# A minibinder against a Brevibacillus HNH protein

The starting design is a 68-residue minibinder that lays a loop and its first and third helices against an HNH endonuclease signature motif protein from Brevibacillus.

Target: MLNKKAVVYPAYEDEDSDLVMFEPDRADLPWVPANQREPRDPDVRDNFVNWYENEYGRPSFSWSNVDIHHIIPLAYRGDNGNDNLIPLPKNFHRKEVTPWWASYGKYVPSGDDY

Starting binder: GFDYDFDELPDVDDFDEDEFLDLNREFMEQLGGAKSYEEGLKILEEFSEKHPQYAYYFYRQFYEYFLQ

This is the structural model for those sequences.
């Protein structure tokens, strides 16, 4: 009955850098309409990869195996700064992290009957 | 019944998480207004047909909403 995956934030630490992703400090991050967000920047991946390799060197993983994830999504007023970006394995990002944000703030499970 | 393979990774080259999160809000609002499982299933099918690249997430959210 408890939705255990919706309770636990999928924290992550990149082994090849100092980059970490922890649960947001607030439980009430505001969702913002698309016209009030930083725009999704098509250059963010290449810029981040260049910045990352200048700061930390070539990582042990292939860039083709990661998503460059906004730690705080743009939809929740995140930005495109390098301090809000982290390389996540694609499976982890898409199967664990994105679903966590999908349940953030507004999800009300119909199975809340114990 | 409900039959979906959640072991499949969404196969997109440029995964637009914020686009999905916007659609998810609309989807979950409509599911919350559904008066029956059959109405909820219709909503699921409509969103998944319109946005097949995010169908994995709509089915996953539906399962957690109705079948948990």

The binder's loop runs past target R40, R94 and K95. Helix 1 reaches target H69, H93, T98 and A102 and extends toward W31, while helix 3 meets R94, K95, P99 and K5. All structures and outcomes here are computed, with a model's score for the interface standing in for measurement. Mutations are always in the binder, and each mutant is compared with the parent sequence, the best design so far.

## Helix 1 and its surroundings

What does G32→K do, at a helix 1 position with no lasting target contact?

Result: The mutant is superior by the score and becomes the parent sequence. K32 has no lasting contact either, so contacts don't explain the gain. Lysine may steady the helix, which glycine tends to weaken.

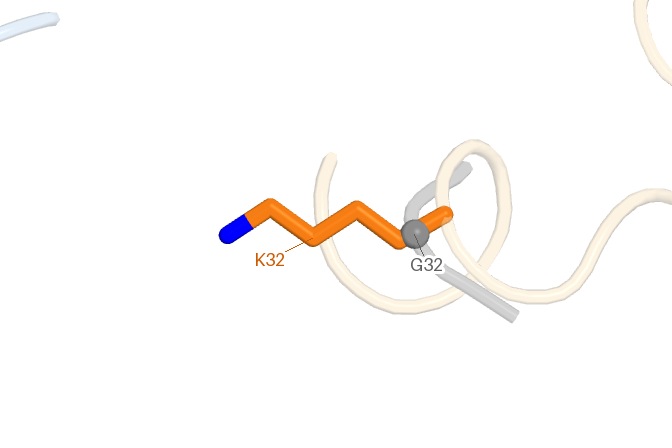
G32→K has no target residue close enough to draw; close-ups show the old side chain in gray, the new in orange and target residues in blue. Throughout, dashed lines are the polar contacts of just the one model drawn; the text follows the consensus of the predictions, so the two can differ.

How does E17→T fare, given that E17 hydrogen-bonds to target H93 and T98 and rests against T98?

Result: It is far inferior, and the model cannot place the binder with confidence. Threonine probably lacks the reach and charge to serve both partners.

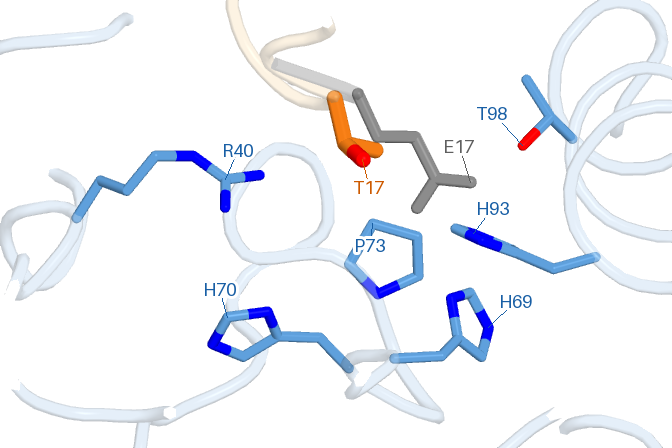
E17→T, laid onto the earlier pose, with target H69, H93 and T98.

What about D22→F/R25→Y/Q61→L? In helix 1, D22 forms a salt bridge with target R37 and R25 lies on target W31; in helix 3, Q61 hydrogen-bonds to target K5.

Result: The score puts this mutant far below the parent. F22 and Y25 both lie on W31, L61 meets target A102, and binder E64 loses its salt bridge to K5. The nonpolar contacts seem a poor trade for the polar ones, though no mutation is isolated.

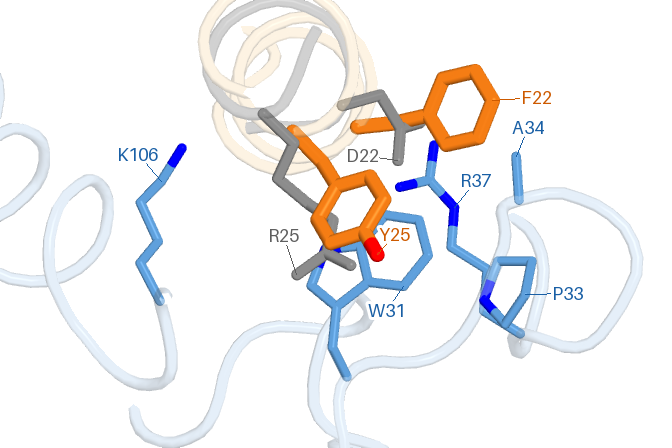
D22→F/R25→Y beside target W31 and R37.

## The loop and the neighboring helices

Does F15→Y matter, where the loop's phenylalanine rests on target T98?

Result: The two are about level, and the parent stays. Y15 touches target H93, R94 and T98 and hydrogen-bonds to T98, while binder L9 loses contact with target K95. The site appears to accept either ring.

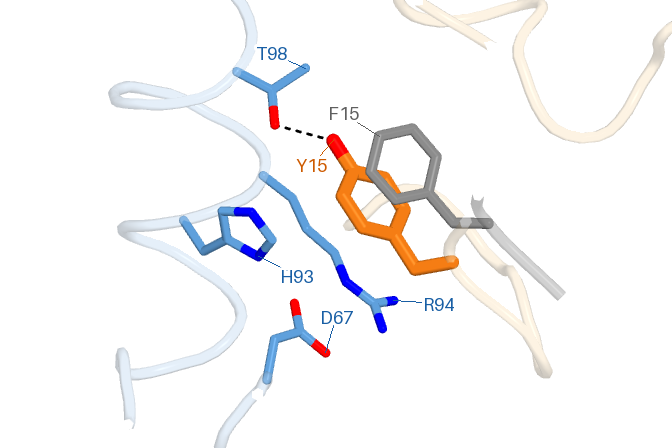
F15→Y among target H93, R94 and T98.

What follows from L9→A/F20→W/E64→D? Loop residue L9 touches target N91, R94 and K95, F20 in helix 1 covers T98 and A102, and E64 pairs with K5.

Result: This combination is inferior. D64 keeps the salt bridge, but A9 loses R94, W20 loses T98, and binder E17 no longer bonds to target H93. A looser fit along that target helix may outweigh a new contact between binder Y65 and target Y114.

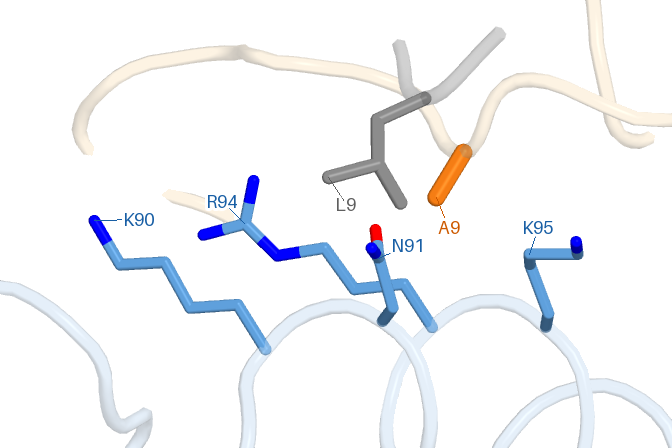
L9→A beside target N91, R94 and K95.

And E17→K/D18→I/R25→F? Besides the contacts of E17 with target H93 and T98 and of R25 with W31, this involves D18, which pairs with target R40 and hydrogen-bonds to the backbone of L74 and A75.

Result: The mutant is far inferior, with no reliable placement on the target. Lysine reverses a charge and isoleucine offers no side-chain hydrogen bonds, so the polar anchor probably fails. The blame cannot be divided.

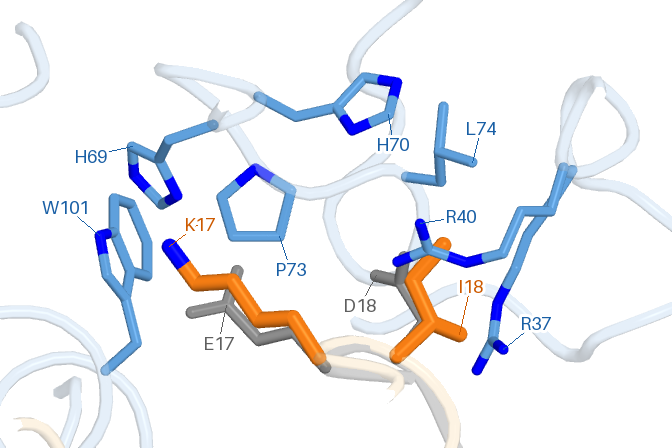
E17→K/D18→I, laid onto the earlier pose, near target R40, H69 and L74.

What happens with R25→A alone, shortening the side chain that lies on target W31?

Result: By the score, alanine is inferior. It touches target Y107 instead of W31, which suggests that arginine's long, cationic side chain is useful against the tryptophan ring.

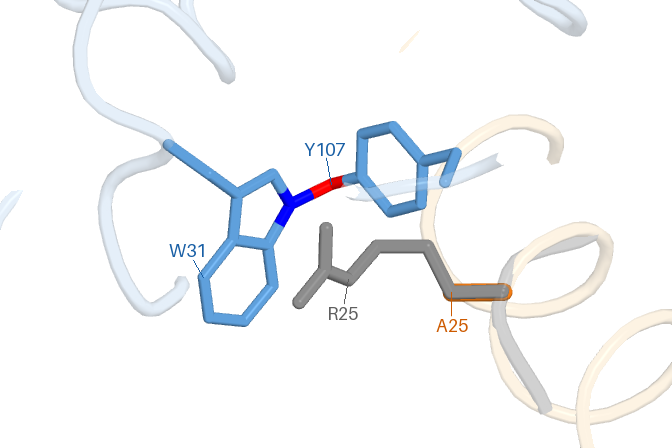
R25→A with target W31 and Y107.

How does L9→F compare, putting a ring where leucine meets target N91, R94 and K95?

Result: There is no clear difference, so the parent is kept. F9 touches the same residues, and binder K32 and Y65 pick up target Y114. Position 9 seems to have room to spare.

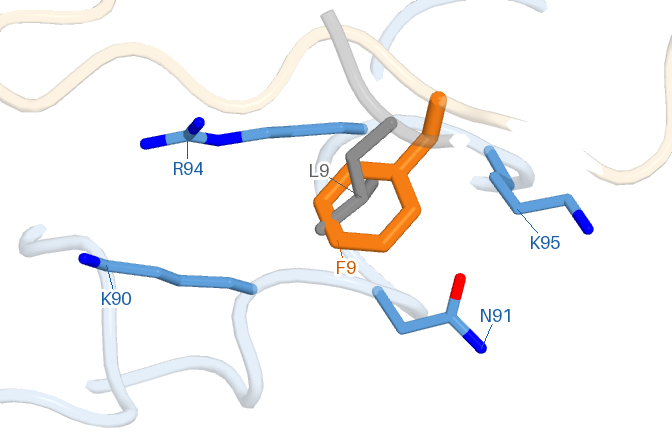
L9→F against target N91, R94 and K95.

What comes of E17→N/L21→E/Q61→L? E17 bonds to target H93 and T98, Q61 bonds to K5, and L21 in helix 1 nestles against P73, W101 and A102.

Result: It proves far inferior, and the binder's position is uncertain. Removing the charge at 17 and pushing one into a hydrophobic patch at 21 are both plausible causes.

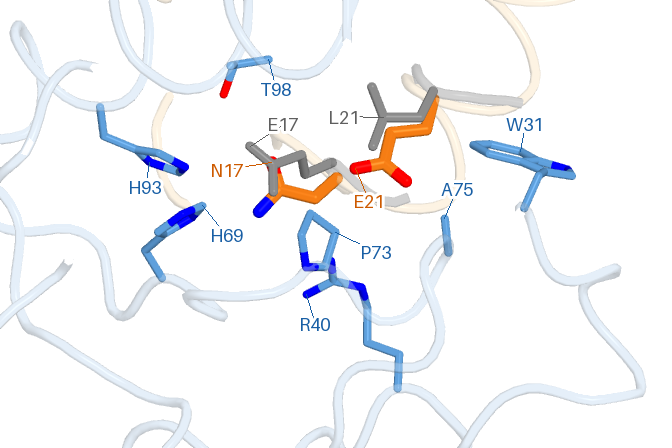
E17→N/L21→E, laid onto the earlier pose, near target P73, H93 and T98.

What does D16→W do to the loop, where aspartate forms a salt bridge with target R40?

Result: Tryptophan is inferior. It finds no stable partner, and binder E17, D18 and L21 lose contacts with target H93, L74 and A102 respectively, though a few others appear. The salt bridge may help seat the start of helix 1.

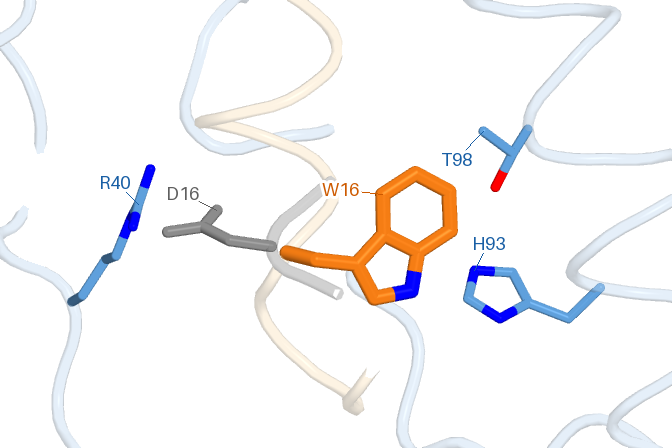
D16→W near target R40, H93 and T98.

How about F15→V/D18→A/R60→G? F15 rests on target T98, D18 holds R40, L74 and A75, and R60 in helix 3 touches P99 and bonds to the K95 backbone.

Result: The mutant is far inferior, and the binder shifts. V15 touches target R94 instead, A18 only grazes R37, L74 and A75, and G60 has no lasting contact. Trimming three supports at once probably leaves too little to hold the pose.

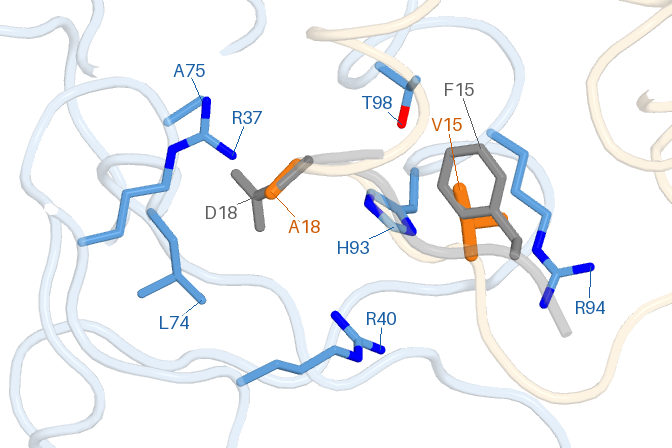
F15→V/D18→A with target R40, L74, A75, R94 and T98.

## Helix 3, the loop and the W31 edge

What is the effect of Y57→F? This helix 3 tyrosine touches target R94, T98 and P99 and hydrogen-bonds to the R94 backbone.

Result: The score is essentially unchanged, and the parent stands. F57 still touches R94 and T98, so the hydroxyl's bond looks dispensable.

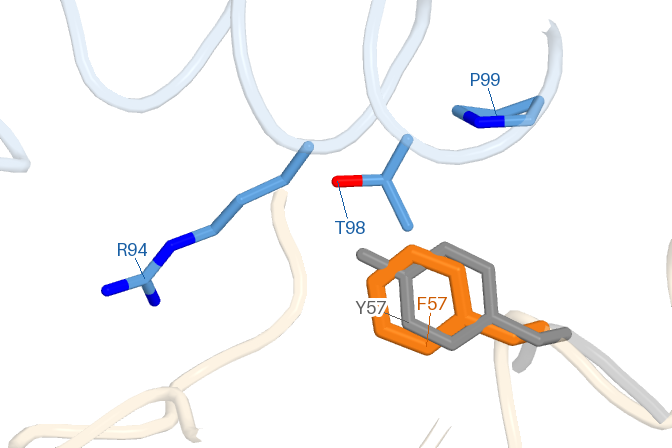
Y57→F beside target R94, T98 and P99.

How does R25→E fare, reversing the charge that lies against target W31?

Result: Glutamate is far inferior, merely brushing target W31 and G105. It costs more than alanine did, perhaps because an aromatic face attracts a cation but disfavors an anion.

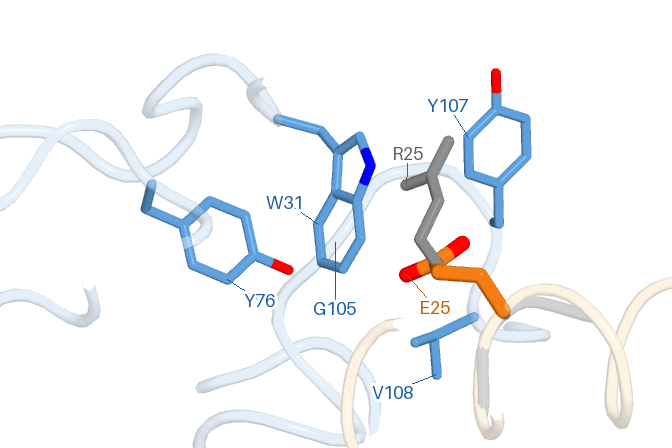
R25→E near target W31, G105 and Y107.

What does L9→V/Y57→L/E64→L bring? L9 touches target N91, R94 and K95, Y57 meets R94, T98 and P99, and E64 pairs with K5.

Result: It roughly ties with the parent and is not carried forward. V9 keeps R94 and K95, L57 keeps T98 and P99, and L64 hardly reaches K5. Binder D11 gains target K90 and binder Y56 gains R94, possibly offsetting hydrogen bonds lost at K95 and K5.

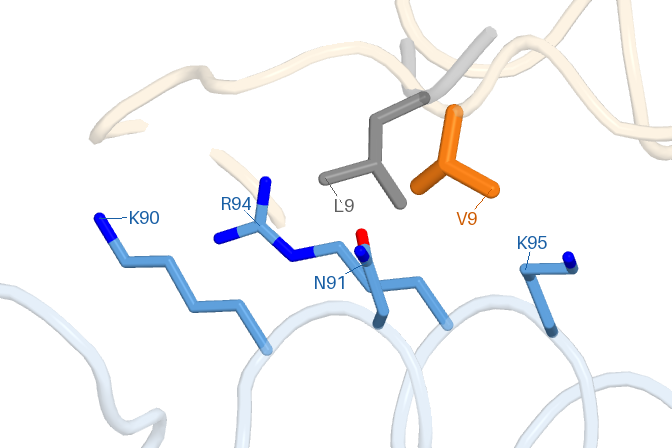
L9→V with target K90, N91, R94 and K95.

Does Y56→V register, given that this helix 3 tyrosine only skims target R94 and K95?

Result: The mutant is comparable to the parent, which is retained. V56 has no lasting contact, and binder D7 trades a backbone hydrogen bond to K95 for a salt bridge. The ring at 56 appears to contribute little.

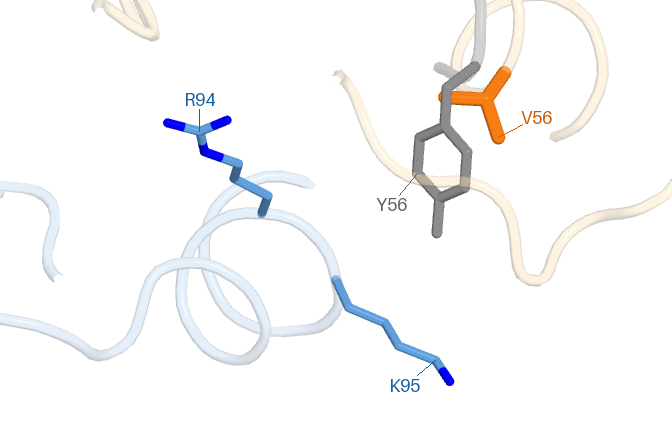
Y56→V near target R94 and K95.

What about L9→V/Y56→P/E64→L, replacing the leucine on target N91, R94 and K95, the tyrosine skimming R94 and K95, and the glutamate paired with K5?

Result: This mutant is superior by the score and becomes the parent sequence. V9 touches R94 and K95, L64 lies against K5, and P56 has no lasting contact. Since contacts are lost overall, they don't explain the gain. Proline might alter how helix 3 sits, but it is never tested alone.

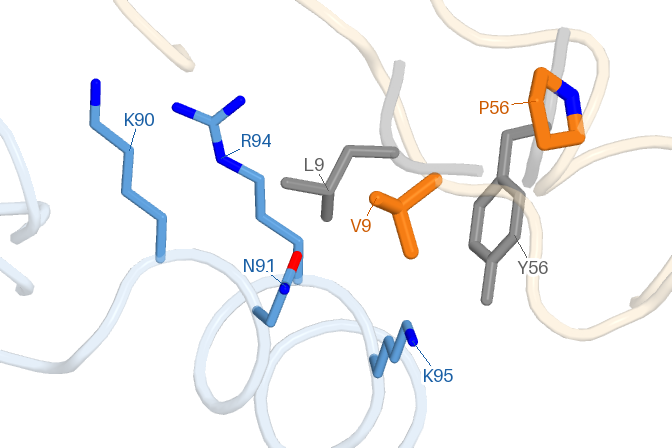
L9→V/Y56→P near target N91, R94 and K95.

What does V12→S change, where the loop's backbone hydrogen-bonds to target R94?

Result: Serine is inferior. The backbone bond survives, and a salt bridge with target R40 passes from binder D14 to D18. The contacts offer no clear reason, though branched valine may keep the loop better ordered.

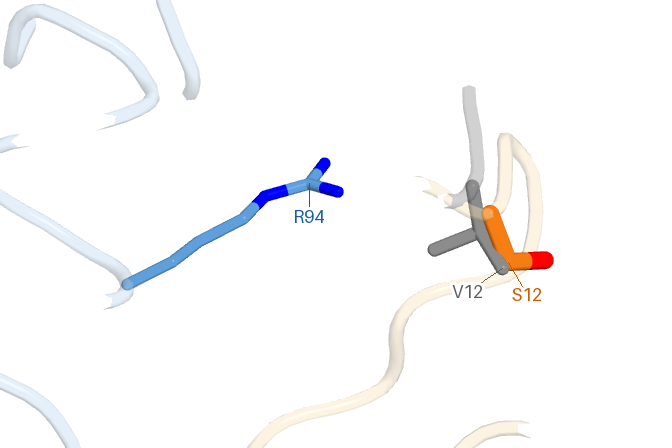
V12→S beside target R94.

## What the target wants

The best design carries L9→V/G32→K/Y56→P/E64→L. It is far superior to the start by the score, and its interface is predicted with confidence.

Final binder: GFDYDFDEVPDVDDFDEDEFLDLNREFMEQLKGAKSYEEGLKILEEFSEKHPQYAPYFYRQFYLYFLQ

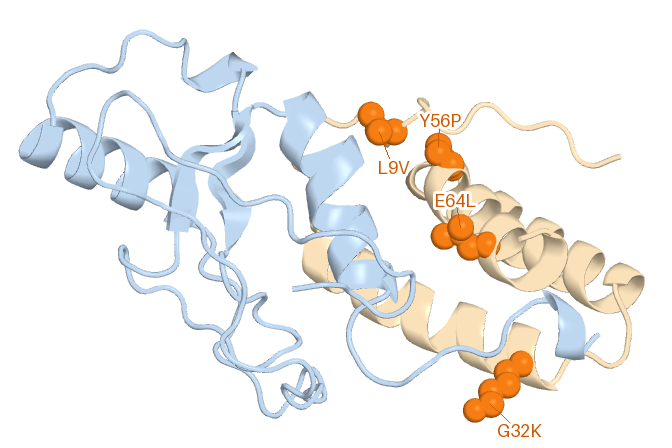
The final complex, with the target in pale blue, the binder in pale orange and the changed side chains as orange spheres.

The predictions favor an acidic cluster where the binder's loop enters helix 1: D16 against target R40, E17 reaching H69, H93 and T98, and D18 bonding to the backbone of L74 and A75. Every mutant lacking E17 loses a dependable pose. They also favor arginine at binder position 25 against target W31, and valine over serine at 12.

Binder F20 and L21 cover the target patch of P73, T98, W101 and A102, and binder D22 pairs with target R37. Keeping these, along with D18, looks prudent, although they are changed only in combinations.

There is more freedom elsewhere in the binder. Position 15 takes phenylalanine or tyrosine, 9 takes several hydrophobic side chains, 57 needs no hydroxyl, and 64 needs no salt bridge. The gains come with lysine at 32 and with V9, P56 and L64 together, and added contacts do not account for them.

For predicted binding, avoid trading the acidic anchors for bulk, placing an acid against target W31, or assuming that an extra contact makes a better design.